A nanobody against a DUF4160 domain protein

The surface this nanobody covers is a stretch of beta strands and neighbouring loops on a DUF4160 domain-containing protein from Chromatiaceae. It mixes aromatic, aliphatic and charged side chains.

Target sequence: MPEICRFYGIVIRMYLIDREHPPPHIHIKYSDYQAVMELENLNLIDGHLPRKCRQLVREWAELHQDELTDMWKTQHFHPIQPLE

Starting nanobody: QVQLQESGGGLVQAGGSLRLSCAASGGASRIKVMAWFRQAPGKAREFAAGIRWSDGRTDYEDSVKGRFTISRDNAKNTMYLQMNSLKPEDTAVYYCAARNFSYRFGAPDEDFYLYWGKGTQVTVSS

This is the structural model for those sequences.
């Protein structure tokens, strides 16, 4: 599972599509928290993050939403610029 | 800090049965999925069975389907693996694992699992 970004101790990965057709999404790990964020509306669809962590991930994902969506569609993974 | 403790491993004859247990402690309230992985000698560790904690939905690797049954006891924060019709090929170290999300339930990728037990040896003799 490729890591596509890391900042402030937050690790973001995009999962390879399997036979199921899940909504486009990213996986977030921060400390012992894990969550899944869907890319259309940037809502957490599973797991939990502390409020500040969720805010930072959402801010980052909004800045890169088109790139994330393209990466999901093409399944060609590359690092994305971290949040500054 | 979540801790996972396996028990119930041992030596058993082919065709026999064995029941593994995994107790979760130390902040288990965030656990969404627990699973059994196994590692046979000289092979990679592989997913065997998983259970979604909220509703008890289960998933199995094809090689164990119909012979193994995973279950849970929410009051004890304990997962079980009932292993029936055991074969020598089932010989492995069995690991309990847990993760804090349920999406893509049954995914075989061990990188999704945050917490691991130390493993328990199961040996099936012919």
């Amino acid at each position: 599972m490729p890591e596509i970004c890391r900042f402030y101790g937050i690790v973001i990965r995009m999962y390879l599509i399997d036979r199921e057709h899940p909504p486009p999404h990213i996986h977030i790990k921060y400390s012992d928290y894990q969550a899944v964020m869907e890319l259309e509306n940037l809502n957490l669809i599973d797991g939990h993050l502390p409020r500040k962590c969720r805010q930072l991930v959402r801010e980052w994902a909004e800045l890169h939403q088109d790139e994330l969506t393209d990466m999901w569609k093409t399944q060609h993974f590359h690092p994305i610029q971290p949040l500054e | 800090q979540v801790q996972l403790q396996e028990s119930g491993g041992g030596l058993v004859q082919a065709g026999g049965s064995l029941r593994l247990s995994c107790a979760a402690s130390g902040g288990a309230s965030r656990i969404k999925v627990m699973a059994w992985f196994r590692q046979a000698p000289g092979k990679a560790r592989e997913f065997a069975a998983g259970i979604r904690w909220s509703d008890g939905r289960t998933d199995y690797e094809d090689s164990v389907k119909g012979r193994f049954t995973i279950s849970r006891d929410n009051a004890k924060n304990t997962m079980y693996l009932q292993m029936n019709s055991l074969k020598p090929e089932d010989t492995a170290v069995y690991y309990c694992a847990a993760r804090n999300f349920s999406y893509r339930f049954g995914a075989p990728d061990e990188d999704f699992y945050l917490y691991w037990g130390k493993g328990t040896q199961v040996t099936v003799s012919s």

Every structure and outcome here comes from computational prediction of the interface, with nothing measured. Residues are numbered sequentially along each chain, not by an antibody scheme. All mutations lie in the nanobody's CDR3, and each variant is made from, and compared with, the best design so far.

Q: The binder's Phe112 rests against the target's Met1, Tyr15 and His27, and its backbone hydrogen-bonds to Gln34. What does F112V do?

A: Predicted binding is weaker, and the variant cannot be placed reliably. Valine is probably too short to replace a ring lying between two aromatic neighbours.

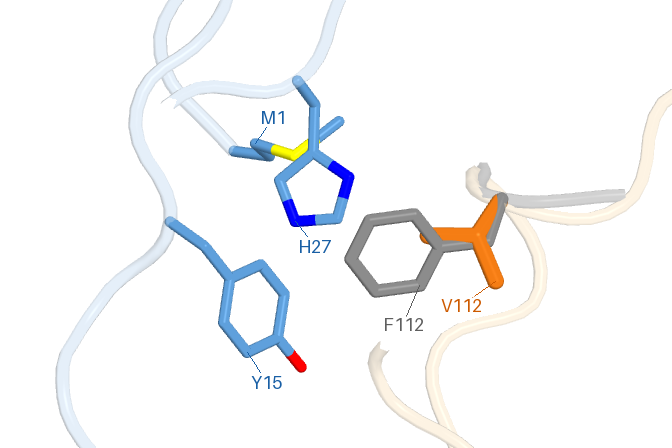
F112V, laid onto the earlier pose, near target Met1, Tyr15 and His27, with the old side chain gray, the new one orange and target residues blue. Each close-up shows one of several predicted models, with close polar atoms joined by dashes; the text counts only contacts that most of the models share.

Q: The binder's Asp109 only grazes the target's Met1 and Tyr15. What follows from D109L?

A: Predicted binding becomes much stronger, and this is the new best design so far. Leu109 packs against the target's Tyr15, whose ring likely suits a hydrocarbon better than a carboxylate. The binder's Asp111 now also touches and hydrogen-bonds to Tyr15, and its Arg104 reaches target His25, though Phe112 leaves Met1.

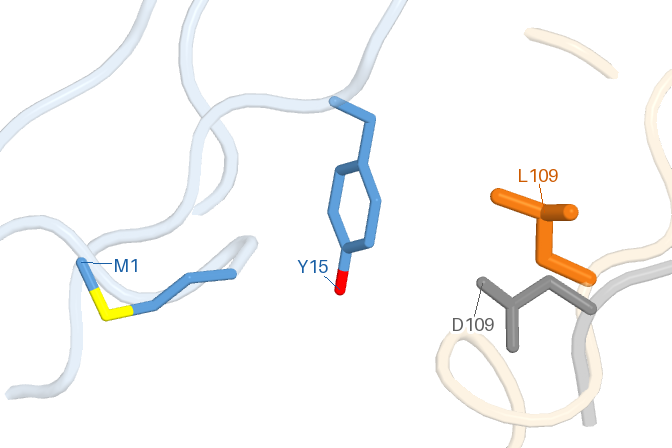
D109L beside target Met1 and Tyr15.

Q: The binder's Arg99 brushes target Gln34, while Tyr103 lies against target Pro22, His25, Val36, Ile45 and Asp46. How does R99L/Y103Q fare?

A: It is predicted to bind much more weakly, with no dependable pose. Glutamine may cover that largely nonpolar patch poorly, but either mutation could be responsible.

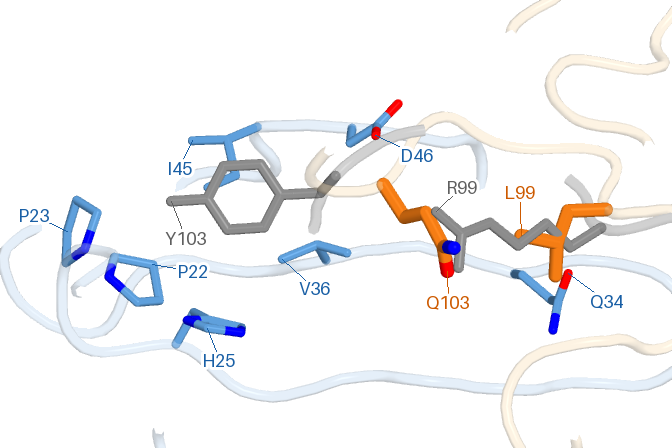
R99L/Y103Q, laid onto the earlier pose, near target Pro22, His25, Gln34, Val36 and Ile45.

Q: Binder Phe112 sits on the target's Tyr15 and His27, and Leu114 on its Lys29, Asp32 and Gln34. What about F112Q/L114N?

A: Predicted binding is far weaker, and the pose is uncertain. Two hydrophobic side chains become amides together, so lost packing is a plausible cause that cannot be pinned on either.

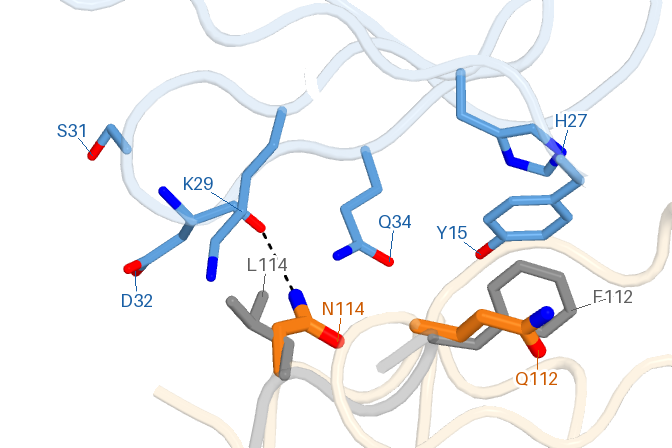
F112Q/L114N near target Tyr15, His27, Lys29, Asp32 and Gln34.

Q: Binder Leu109 touches target Tyr15, and Tyr115 packs against target Asp32 and hydrogen-bonds to its backbone. What happens with L109S/Y115L?

A: Much weaker binding is predicted. Neither new residue keeps a steady contact, and the binder's Asp111 loses its hydrogen bond to Tyr15. Serine offers little nonpolar surface and leucine no hydroxyl, so both may contribute.

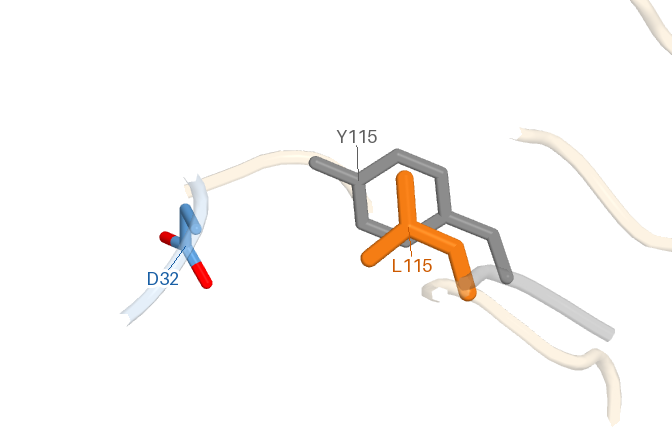
Y115L beside target Asp32.

Q: F112Y adds a hydroxyl to the binder ring that meets target Tyr15 and His27. What is the effect?

A: Predicted binding weakens sharply, and no trustworthy pose emerges. Aromatic character is apparently not enough; the site may lack room, or a partner, for the hydroxyl.

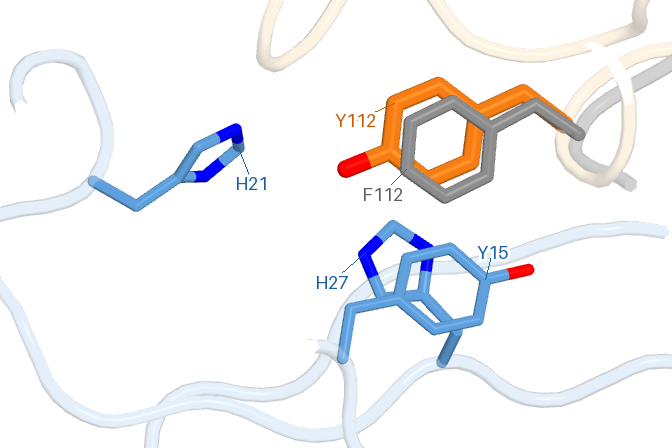
F112Y near target Tyr15, His21 and His27.

Q: Binder Tyr103 covers the target patch around Pro22, Val36 and Ile45, and Ala107 scarcely reaches target Glu20. What comes of Y103F/A107R?

A: Predicted binding is stronger, so both mutations join the best design so far. Phe103 keeps the tyrosine's contacts and adds target Pro23. Arg107 forms a salt bridge with target Asp18, and the binder's Arg104 gains one with Glu20 while leaving His25. Better nonpolar packing and charge pairing are both plausible, and this variant cannot separate them.

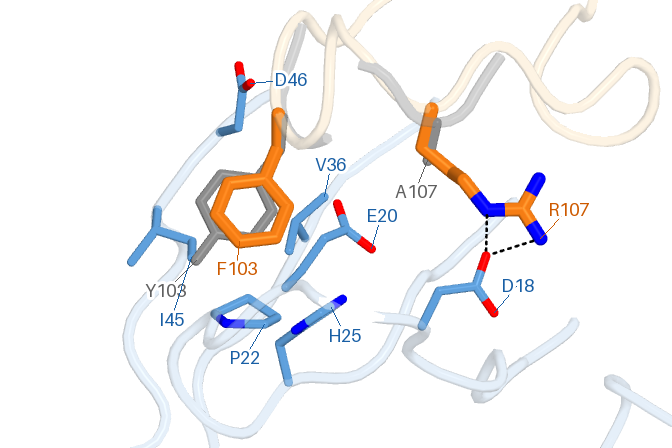
Y103F/A107R near target Asp18, Glu20, Pro22, Val36 and Ile45.

Q: The binder's Phe103 now spans the target's prolines, Val36 and Ile45, while Phe112 meets Tyr15 and His27. How does F103R/F112N compare?

A: Its predicted binding is much weaker, and its placement is doubtful. Charged and polar groups probably substitute poorly for the rings, though their separate costs are unknown.

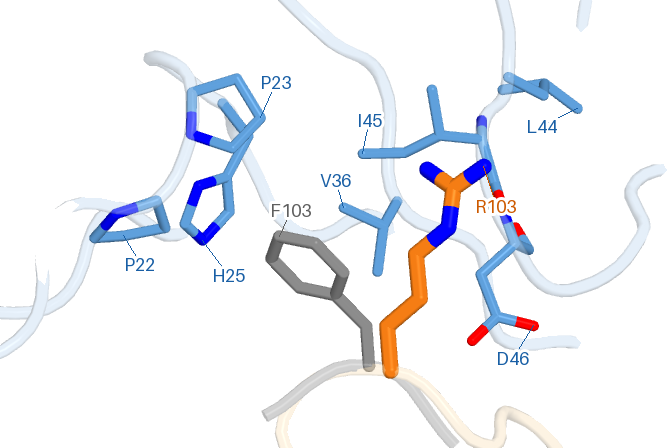
F103R, laid onto the earlier pose, near target Pro22, Pro23, His25, Val36 and Ile45.

Q: Binder Arg104 pairs with target Glu20 and hydrogen-bonds to the Leu16 backbone, next to Phe103 on its nonpolar patch. What does F103Y/R104G do?

A: It greatly weakens predicted binding. Gly104 holds no steady contact, Tyr103 misses target Pro23 and His25, and binder Asp111 lets go of Tyr15. Losing the arginine's bonds and loosening the loop with glycine may both matter, but the tyrosine could share the cost.

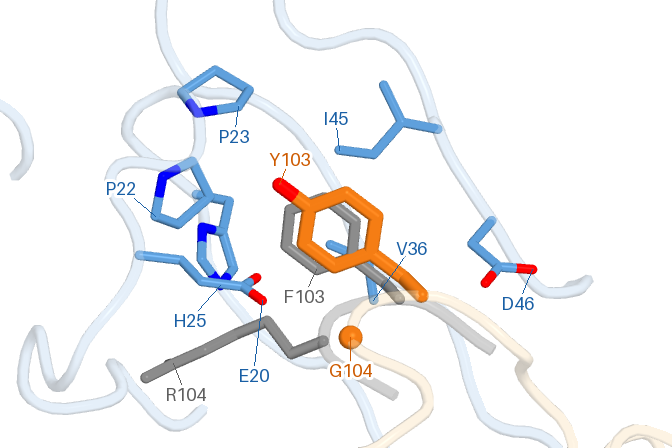
F103Y/R104G near target Glu20, Pro22, Pro23, His25 and Ile45.

Q: The binder's Arg99 makes only glancing contact with target Gln34. What should we expect from R99W?

A: Binding is predicted to be far weaker, without a reliable pose. So faint a contact does not explain this; the arginine may help shape CDR3 itself.

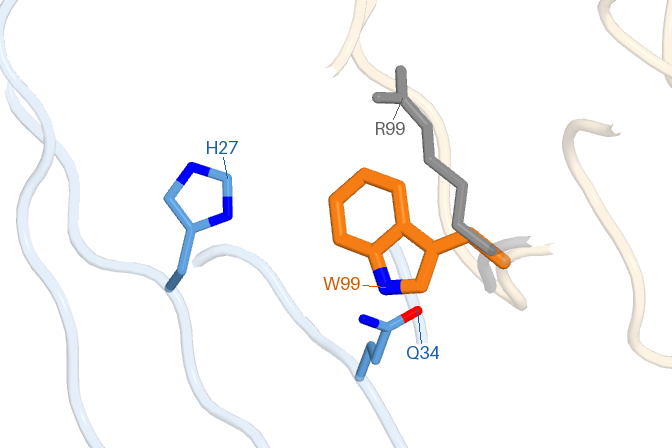
R99W, laid onto the earlier pose, near target His27 and Gln34.

Q: Binder Phe101 lies against target His27, Gln34, Val36 and Asp46, sharing the latter two with Phe103. What about F101S/F103Y?

A: Predicted binding falls steeply, and the pose is unsettled. Serine is the likelier culprit, since earlier designs accommodate Tyr103, but it is not tested alone.

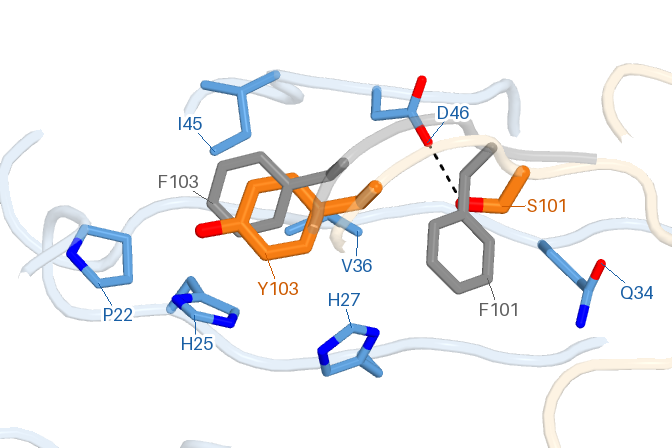
F101S/F103Y near target Pro22, His27, Gln34, Val36 and Ile45.

Q: Binder Tyr115 packs on target Asp32 and bonds to its backbone. How does Y115G turn out?

A: The prediction is much weaker binding. Gly115 makes no lasting contact, and binder Asp111 loses its salt bridge to target Arg13 and hydrogen bond to Tyr15. The tyrosine may therefore steady the loop as well as touch the target.

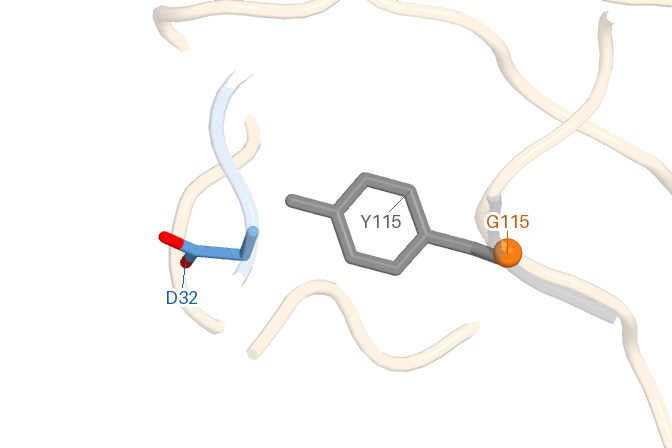
Y115G beside target Asp32.

Q: Binder Asn100 hydrogen-bonds to the target's Asp32 backbone and, through its own backbone, to Gln34. Asp111 engages target Arg13 and Tyr15. What results from N100Y/D111V?

A: Far weaker predicted binding results, with no convincing pose. Valine cannot make the aspartate's polar bonds and tyrosine adds bulk, so either could be the cause.

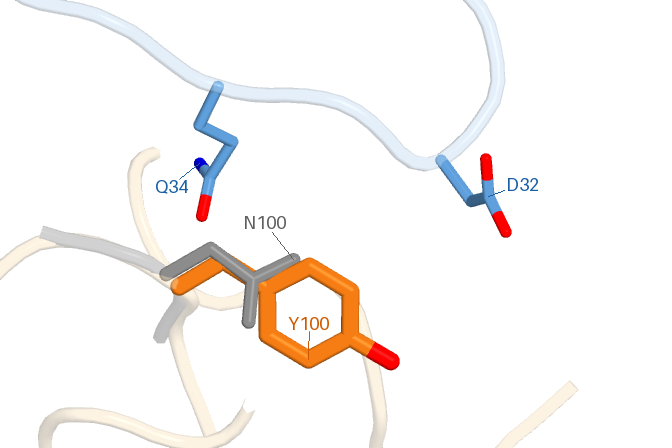
N100Y beside target Asp32 and Gln34.

Q: F112K puts a flexible, charged side chain where the binder's ring meets target Tyr15 and His27. What happens?

A: Predicted binding is much weaker and the placement unreliable. Taken with valine and tyrosine, this suggests that the site wants a flat, wholly nonpolar side chain of phenylalanine's size.

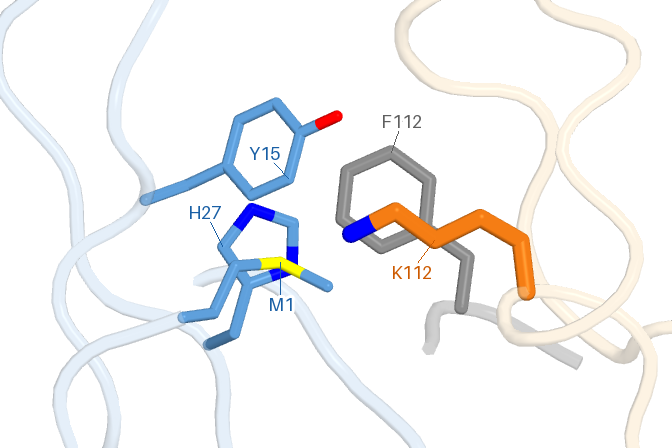
F112K near target Met1, Tyr15 and His27.

Q: Binder Ser102 hydrogen-bonds to target Asp46 through both backbone and side chain. Where does S102T leave things?

A: Predicted binding is weaker. Thr102 keeps both bonds, and the binder's Arg104 and Arg107 gain contacts with target Asp18, but its CDR1 residue Lys32 loses a salt bridge to Asp46. The extra methyl may disturb that arrangement.

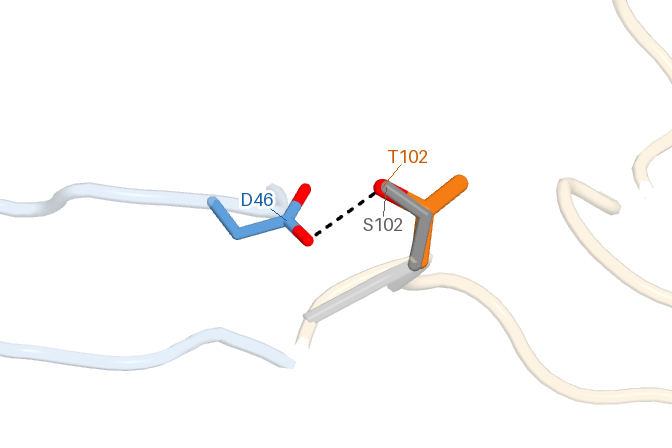
S102T beside target Asp46.

Q: Binder Asn100 bonds to target Asp32 and Gln34 and packs against the latter. What does N100F do?

A: Predicted binding is about the same, and the mutation is not kept. Phe100 packs on both residues and retains the backbone bond to Gln34. Positions 100 and 115 lose their hydrogen bonds to Asp32, and binder Arg30 leaves target Tyr33, so new packing may simply offset the losses.

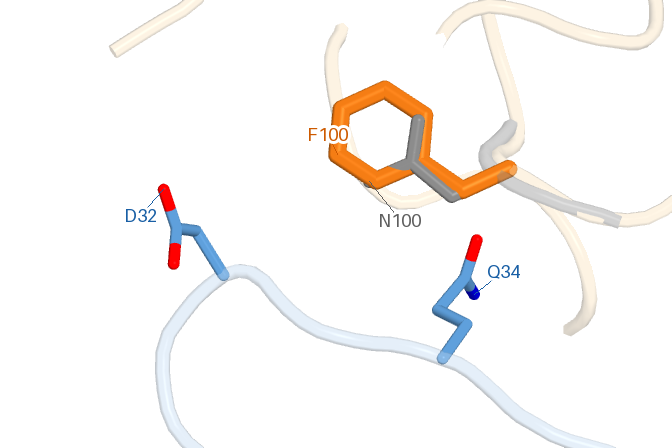
N100F beside target Asp32 and Gln34.

Q: The binder's Arg104 and Arg107 pair with the target's Glu20 and Asp18, respectively. How does R104N/R107H fare?

A: A large drop in predicted binding follows. Both new residues merely touch target Ile17, and binder Asp111 loses its bridge to Arg13 and its packing on Tyr15. This acidic loop probably favors long, positive side chains, though neither arginine is tested alone.

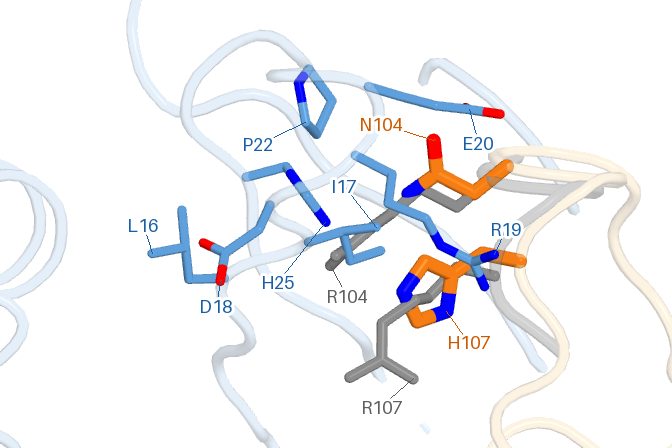
R104N/R107H near target Ile17, Asp18 and Glu20.

Q: Binder Leu109 rests on target Tyr15. With Phe103 and Arg107 present, what does L109D do?

A: Predicted binding is again much weaker. Asp109 still touches Tyr15, but binder Asp111 loses its bonds to target Arg13 and Tyr15, and Phe103 leaves Pro23. A few gains elsewhere do not compensate. Leucine likely both suits the ring and helps position Asp111.

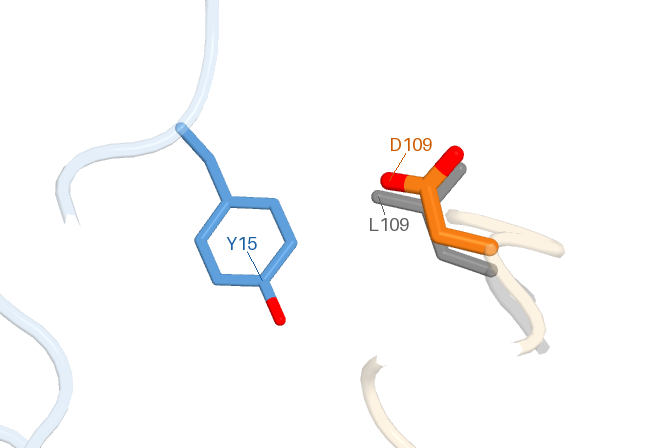
L109D beside target Tyr15.

The best design overall carries Y103F/A107R/D109L. Its modelled interface is confident, and its predicted binding is much stronger than that of the starting nanobody.

Final sequence: QVQLQESGGGLVQAGGSLRLSCAASGGASRIKVMAWFRQAPGKAREFAAGIRWSDGRTDYEDSVKGRFTISRDNAKNTMYLQMNSLKPEDTAVYYCAARNFSFRFGRPLEDFYLYWGKGTQVTVSS

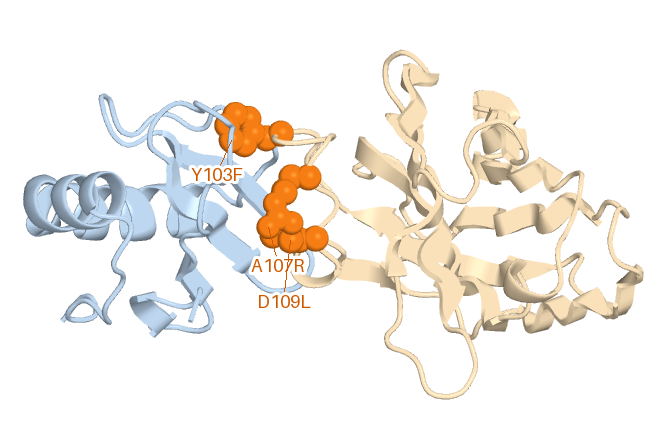
The final complex, with the target pale blue, the binder pale orange and side chains that differ from the start as orange spheres.

What does this target want from a binder? The predictions favor a nonpolar centre: phenylalanine at 112 against target Tyr15 and His27, and leucine at 109 against Tyr15. With less direct evidence, they favor phenylalanines at 101 and 103 over the target's Val36 region and leucine at 114.

Around that centre, they favor matched polar groups: arginines at 104 and 107 for target Glu20 and Asp18, aspartate at 111 for Arg13 and Tyr15, serine at 102 and lysine at 32 for Asp46, and tyrosine at 115 for Asp32. Position 100 accepts asparagine or phenylalanine. The predictions argue against replacing Phe112, even with tyrosine, and against aspartate at 109, threonine at 102, glycine at 115 and tryptophan in place of Arg99, however little that arginine touches the target.